# Mutating a minibinder against a dinitrogenase iron-molybdenum cofactor biosynthesis domain-containing protein

Target sequence: MDLIVAFCTDDGENFNDDHFGMAKYFHIYKFSDGRAEFVETRENVKYEEDKSLKHGDPGKARATASVMNGIDVMAGRKFGPNIVRLLNKFVCVVVKTDRIADAVKLINKNMDRIVEEKNKGKKRKHIVLKS

Starting binder: MSLIERAFRLLDRFIDAFYDEDEDEYREARGELISAIEAVKAENDEEDEEELEFIAEVIRRFQ

Folding the sequences together gives this model.
């Protein structure tokens, strides 16, 4: 089974220090047969946050989803309240590592859990992975 | 600050405590958040119903 995972980052090596949707870039990997292959980098869209809504802004969730064609899994250190909207379409994985390379290993090791969660559809909960 | 805005600030605090794995702060923030939600409900403002449902959904996903 192939899974396409987006890793959120500002520098290409480490996770960004904010919610998944706030990253400058997403590094896309294809996971298959216990191996991970880097596919591409996508730039995040520029989104002017409505400061009066500060939290749970649906426009922010839509902006994040707009660059996620073909993505099965979102991987990051944090997700904001909009995670409830993202879980309808994506598996959301919170990784307790700083480096994307370490997160790739964690995801490989936990692939069965991620696939099981993907199959739950609207009943999904986010997954937390620790090294 | 409005009652609903306070509820959203408490929601952020609750989520932050979840990520920090701070059990005491998590319980405290959750309790204050529940009280804030009840205060918003007591105003019976239909404008806030969608936002309250969103907050409730977030709480369920973070326990």
């Amino acid at each position: 089974m192939d899974l396409i995972v987006a890793f959120c980052t500002d520098d290409g090596e480490n996770f960004n220090d904010d919610h998944f949707g706030m990253a400058k870039y997403f590094h896309i990997y294809k996971f298959s047969d216990g191996r991970a292959e880097f596919v591409e980098t996508r730039e995040n869209v520029k989104y002017e946050e409505d400061k009066s809504l500060k939290h749970g802004d649906p426009g922010k969730a839509r902006a994040t989803a707009s660059v996620m064609n073909g993505i099965d899994v979102m991987a990051g250190r944090k997700f904001g309240p909009n995670i409830v909207r993202l879980l309808n379409k994506f598996v959301c994985v919170v990784v307790k590592t700083d480096r994307i390379a370490d997160a790739v290993k964690l995801i490989n090791k936990n692939m069965d859990r991620i696939v099981e969660e993907k199959n739950k559809g609207k009943k999904r909960k986010h997954i937390v992975l620790k090294s | 600050m409005s009652l609903i805005e306070r509820a959203f600030r408490l929601l952020d605090r609750f989520i932050d405590a979840f990520y920090d794995e701070d059990e005491d702060e998590y319980r405290e923030a959750r309790g204050e958040l529940i009280s804030a939600i009840e205060a918003v409900k007591a105003e019976n403002d239909e404008e806030d119903e969608e936002e309250l449902e969103f907050i409730a959904e977030v709480i369920r996903r973070f326990q």

All structures and outcomes here are computed predictions, judged at the binding interface, and none is a measurement.

## Phe8Arg and Asp12Thr

The starting binder is the first reference. In its first helix, Phe8 rests against target His55 and Asp12 hydrogen-bonds to the same histidine. Mutating both leaves the rank about unchanged. Arg8 lies against target Lys54 and His55, with a backbone hydrogen bond to the latter, and Thr12 retains the hydrogen bond of the aspartate. This loop apparently accepts different partners, though the original residues stay.

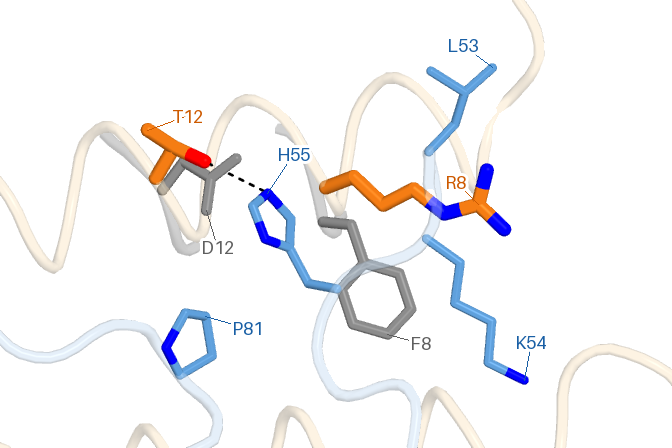
Phe8Arg and Asp12Thr beside target Lys54 and His55, with old side chains in gray, new ones in orange and target residues in blue. Only one of the repeated predictions is pictured each time, with dashes for its possible hydrogen bonds; the description keeps to bonds found in a majority of the models.

## Leu11Gly and Glu57Arg

Binder Leu11 sits against target Pro81, and Glu57, in the third helix, against target Val84. The variant ranks lower, with no reliable placement on the target. Glycine removes a nonpolar contact and tends to destabilize helices, while arginine brings positive charge near target Arg85. Either could be responsible.

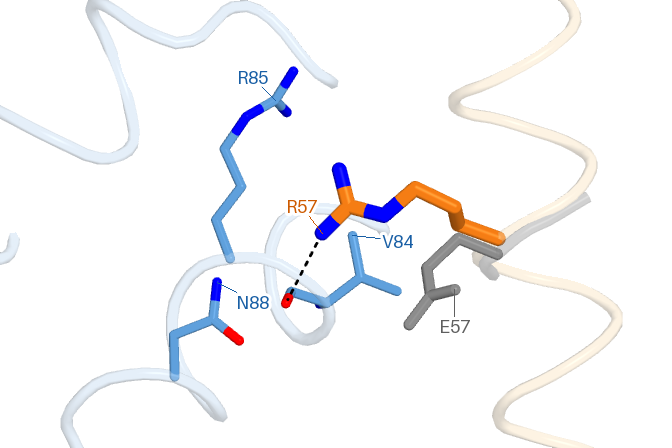
Glu57Arg with target Val84, Arg85 and Asn88.

## Asp12Ser and Phe54Gln

Binder Asp12 hydrogen-bonds to target His55, while Phe54, in the third helix, covers target Gly56, Pro81, Val84 and Arg85. This pair ranks below the reference, and its binding mode is uncertain. Trading a broad aromatic face for a flexible amide may be costly, but the serine's part cannot be separated out.

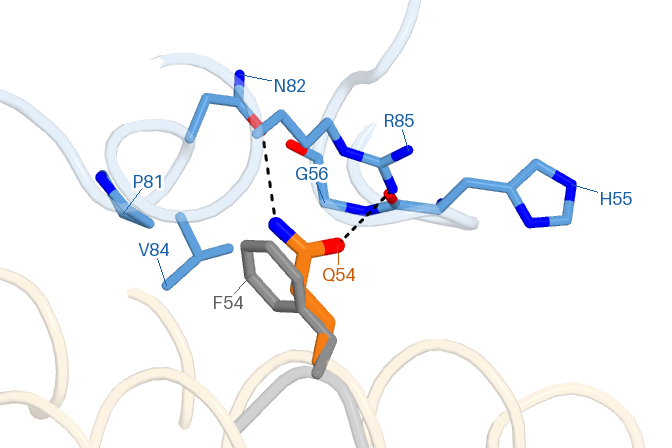
Phe54Gln among target Gly56, Pro81, Val84 and Arg85.

## Arg9Lys and Val58Met

Binder Arg9 has no lasting contact with the target, whereas Val58 meets target Pro81 and Val84. The result is a lower rank and no dependable model of the complex. Since lysine conserves the charge at a position outside the interface, suspicion falls on methionine, which may be too long for the space valine fills.

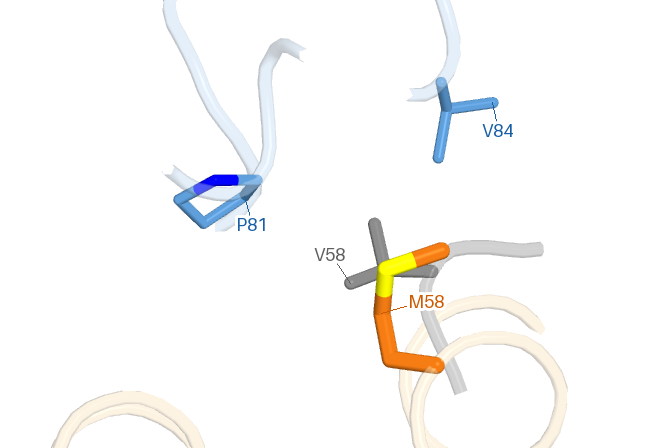
Val58Met facing target Pro81 and Val84.

## Arg61Trp and Phe62Val

Near the binder's C-terminus, Arg61 touches target Val84 and hydrogen-bonds to the backbone of Arg124, and Phe62 lies against target Ile83 and His126. The variant ranks level with the reference, which is retained. Trp61 spreads over target Ile83, Val84, Leu87 and His126, while Val62 makes no steady contact. The larger ring may make up for what its neighbor gives away.

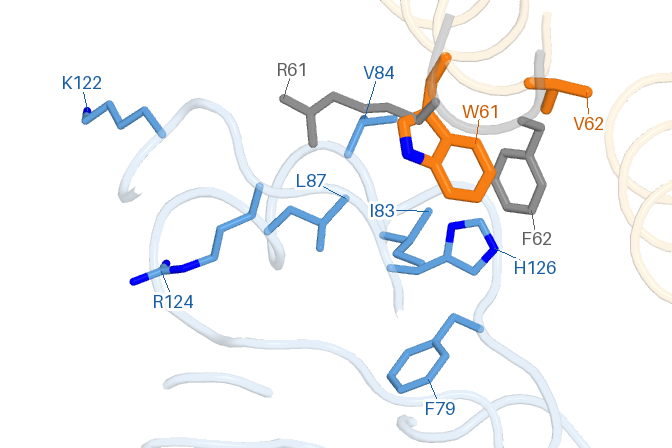
Arg61Trp and Phe62Val near target Ile83, Val84, Leu87 and His126.

## Glu57Gln and Val58Met

Both binder residues contact target Val84, and Val58 also reaches Pro81. Again the variant ranks lower, and the prediction settles on no clear arrangement. Methionine at 58 has now accompanied this outcome with different partners, strengthening the case for a compact side chain there without proving it.

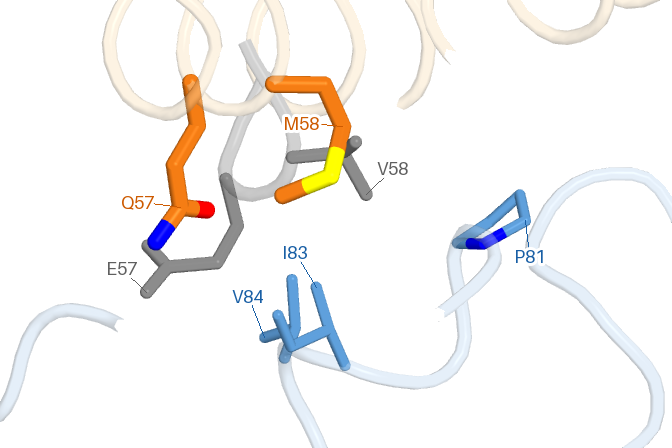
Val58Met and Glu57Gln beside target Pro81, Ile83 and Val84.

## Asp12Thr and Glu57Val

These mutations replace the binder aspartate bonded to target His55 and the glutamate resting on target Val84. The rank hardly moves, and neither is kept. Thr12 this time only grazes target His19 and Pro81, binder Glu5 comes against His55, and Val57 preserves the Val84 contact. Neither acidic group seems essential.

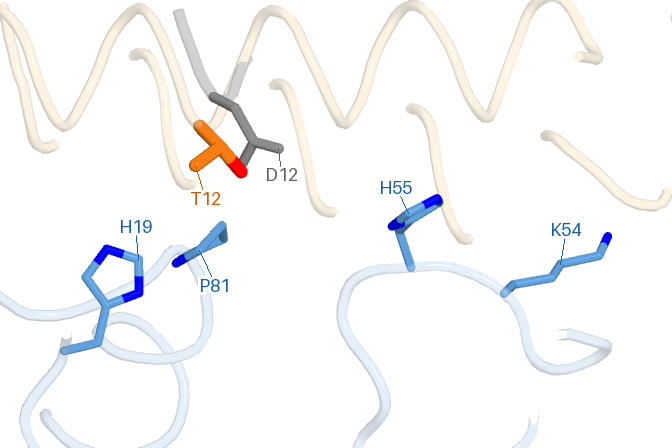
Asp12Thr near target His19, His55 and Pro81.

## Glu21Arg and Phe62Leu

Glu21, in a binder loop, forms a salt bridge with target Lys130, and Phe62 contacts target Ile83 and His126. The variant falls to a lower rank and cannot be placed with confidence. Charge reversal is the likelier cause: arginine would face a lysine, and position 62 has already tolerated losing its ring, albeit alongside Trp61.

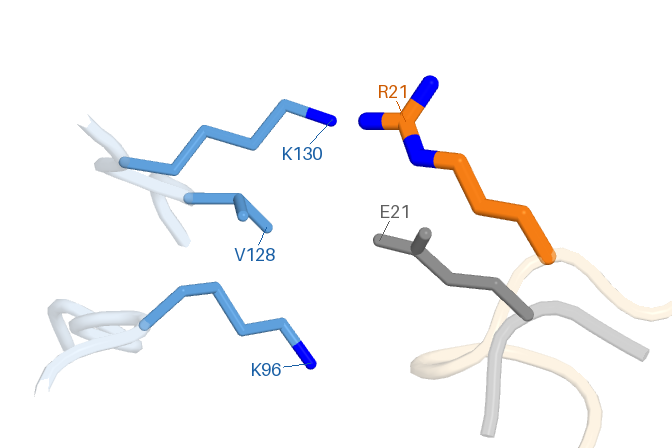
Glu21Arg with target Lys96, Val128 and Lys130.

## Asp12Glu and Glu57Leu

The binder's hydrogen bond to target His55 and its contact from position 57 to target Val84 are varied again. The ranking is much the same, so the reference stands. The longer Glu12 hydrogen-bonds to target His19 while touching His55, and Leu57 stays on Val84. Binder Arg61 loses its bond to the target backbone at Arg124, so gains and losses may cancel.

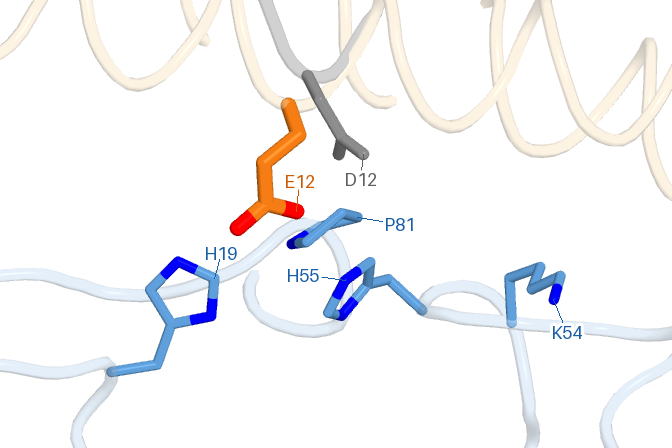
Asp12Glu with target His19 and His55.

## Arg9Gln and Phe62Ile

Binder Arg9 makes no consistent target contact, and Phe62 leans on target Ile83 and His126. This variant ties approximately with the reference and is set aside. Gln9 remains out of contact, Ile62 only brushes the phenylalanine's partners, and binder Tyr19 loses its hydrogen bond to the backbone of target Phe79. A ring at 62 appears dispensable, which points further toward Glu21Arg as the earlier liability.

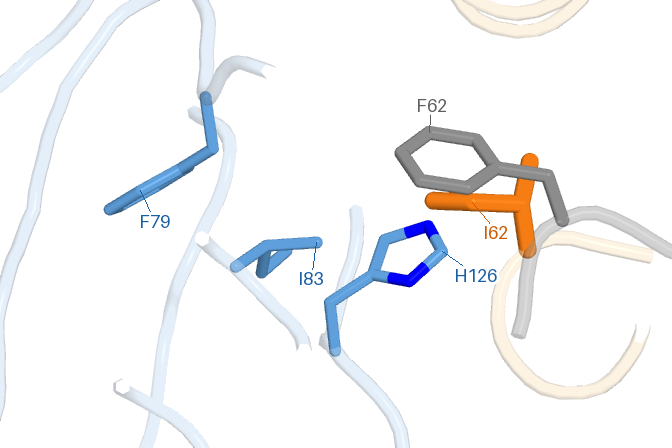
Phe62Ile near target Phe79, Ile83 and His126.

## Asp16Gln and Arg61His

Asp16, in the binder's first helix, has no stable partner on the target, while Arg61 contacts target Val84 and the backbone of Arg124. The variant ranks higher and becomes the reference. His61 fits against target Val84, Lys125 and His126 and hydrogen-bonds to His126. Gln16 just reaches target Lys78, and binder Asp12 loses its bond to target His55 in this model. A compact, mostly neutral ring may suit this lysine- and arginine-rich loop better than arginine does, although Gln16 could share the credit.

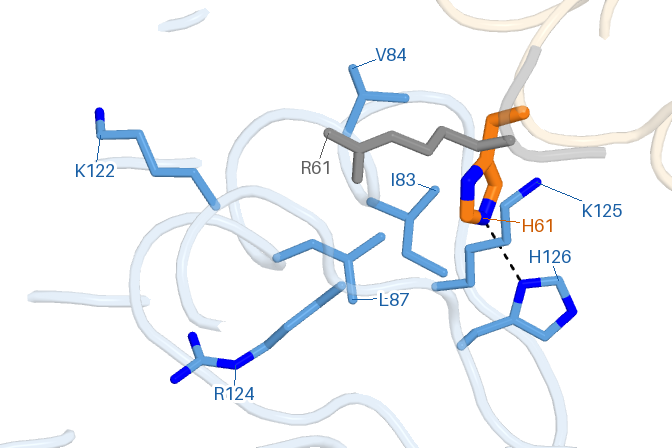
Arg61His among target Val84, Arg124, Lys125 and His126.

## Leu11Ser and Phe18Trp

In the first helix of the binder, Leu11 contacts target Pro81 and Phe18 contacts target His126. Changing them together gives a lower rank. Trp18 extends over target His126 and Val128, but Ser11 no longer holds a contact. As with glycine, uncovering the nonpolar proline ring is a plausible cost, though the bulk of tryptophan may also matter.

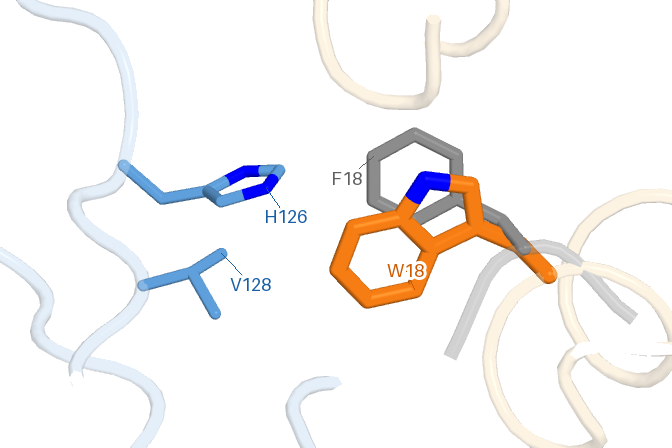
Phe18Trp beside target His126 and Val128.

## Phe8Leu and Phe54Met

Binder Phe8 lies on target His55, and Phe54 spans target Gly56, Pro81, Val84 and Arg85. The variant ranks lower, with no well-defined docking. Both replacements are hydrophobic, so that property alone seems insufficient. Flat rings may fit these surfaces better, but the result does not show which loss matters more.

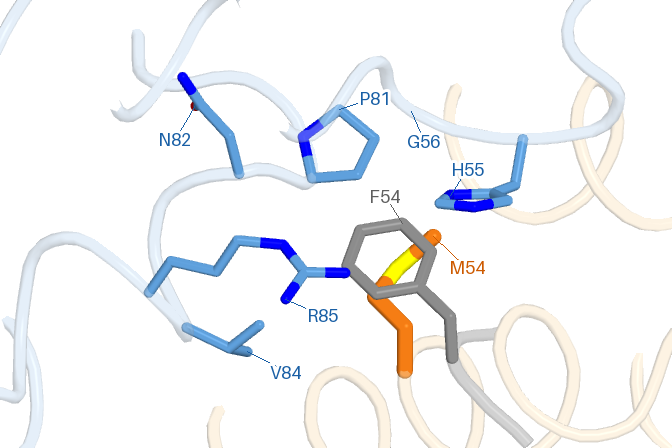
Phe54Met with target Gly56, Pro81, Val84 and Arg85.

## Ile15Leu and Ser35Arg

Ile15, in the binder's first helix, touches target Pro81, and Ser35, in the second, has no regular target contact. This variant ranks far higher, and both mutations enter the reference. Leu15 still touches Pro81 and Arg35 gains no steady partner, so the contacts do not explain the gain. Leucine may fit the proline more closely, and both new residues generally favor helices more than those they replace.

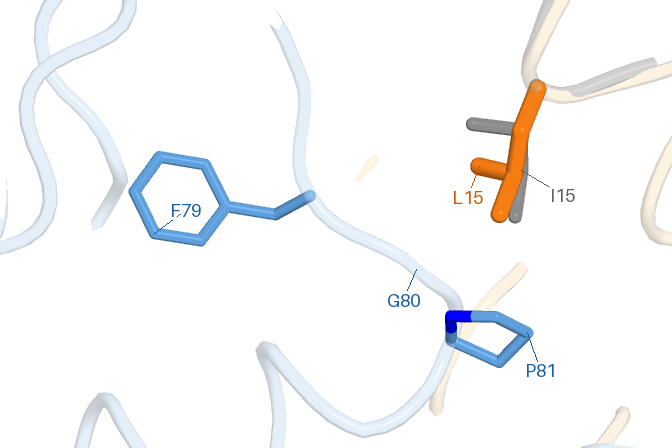
Ile15Leu against target Phe79, Gly80 and Pro81.

## Asp12Glu and Phe18Val

In the current reference, binder Asp12 once more touches and hydrogen-bonds to target His55, and Phe18 rests on target His126. The rank is much higher, and the pair is carried forward.

Glu12 hydrogen-bonds to target His19, and Val18 only skims His126. Binder Tyr19 gains contacts with target Ile83 and His126, and binder Asp20 forms a salt bridge with target Lys96. Meanwhile, binder Glu57 and Val58 ease away from target Val84 and Pro81, respectively. The smaller residue at 18 may let the end of the helix settle closer. Asp12Glu brought no gain earlier, but its companion and background differed, so neither mutation can be credited alone.

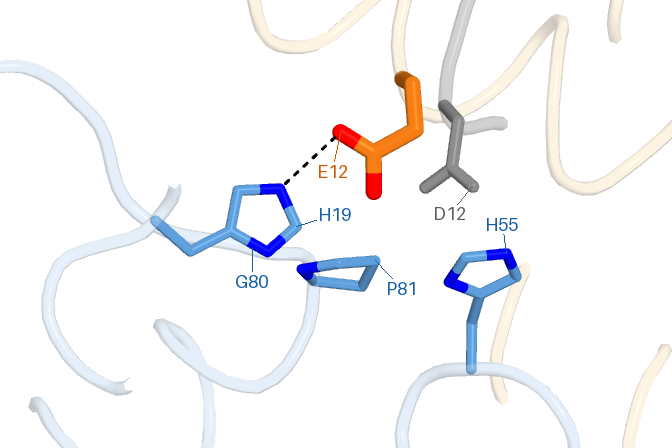
Asp12Glu near target His19, His55, Gly80 and Pro81.

## Glu12Leu and Glu57Arg

Binder Glu12 now hydrogen-bonds to target His19, while Glu57 scarcely reaches target Val84. The variant ranks far lower, and no trustworthy complex emerges. Leucine cannot supply the hydrogen bond, and arginine again adds positive charge near target Arg85. Together the mutations strip acidic groups from a binder facing a largely basic surface, which may explain the size of the drop.

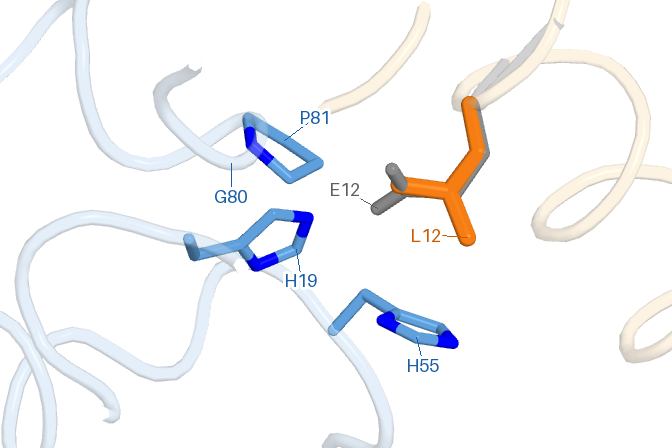
Glu12Leu, laid onto the reference's pose, with target His19 and His55.

## Glu51Ala and Phe54Asn

In the binder's third helix, Glu51 has no persistent target contact, and Phe54 covers target Gly56, Pro81, Val84 and Arg85. The rank is essentially unchanged, and the reference is kept.

Ala51 stays out of contact and Asn54 only grazes target Arg85. Binder Glu12 adds packing against target His19 and a salt bridge to Lys78, and binder Glu57 returns to target Val84. Binder Val58 loses that valine, and His61 loses a backbone hydrogen bond to target Lys125. Although the glutamine and methionine variants ranked lower, the ring at 54 is evidently not required in this background, perhaps because other contacts compensate.

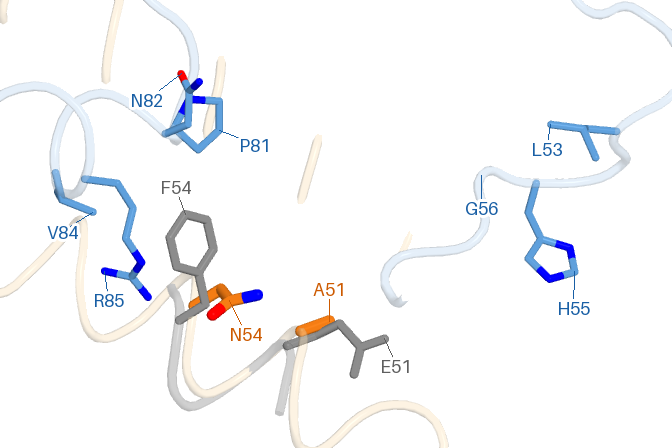
Phe54Asn and Glu51Ala near target Gly56, Pro81, Val84 and Arg85.

## The resulting design

The best design carries Asp12Glu, Ile15Leu, Asp16Gln, Phe18Val, Ser35Arg and Arg61His. It ranks far higher than the starting binder, and its interface is predicted with confidence.

Final binder: MSLIERAFRLLERFLQAVYDEDEDEYREARGELIRAIEAVKAENDEEDEEELEFIAEVIRHFQ

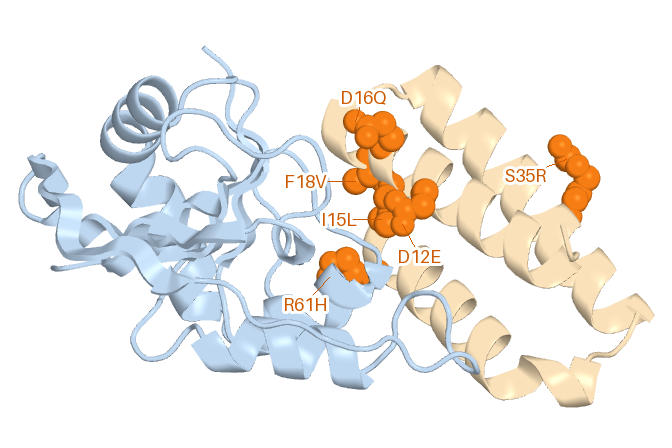
The final complex, with the target pale blue, the binder pale orange and side chains that differ from the start as orange spheres.

## What the target wants from a binder

The predictions favor nonpolar cover for target Pro81 and Val84, supplied by binder Leu11, Leu15, Phe54 and a compact Val58. Binder Tyr19, never mutated, appears to be another anchor. It contacts target Lys78, Phe79, Ile83, Val94 and His126, hydrogen-bonds to the backbone of Phe79, and bonds through its own backbone to Lys96. Beside it, the favored design has a small valine at 18.

Around this core, the models favor acidic binder residues: Glu12 for target His19, Asp20 for target Lys96 and Glu21 for target Lys130. Histidine at binder position 61 suits the edge formed by target Val84, Leu87 and Lys125. Binder Phe8 covers target His55 and Phe62 covers target Ile83 and His126, but these rings, like Phe54, can be replaced in some combinations.

The predictions argue against glycine or serine at binder position 11, leucine at 12, methionine at 58, and arginine at 21 or 57. Each was tried only with a second mutation, so these cautions remain inferences, best supported where the lower rank recurs, at 11, 57 and 58.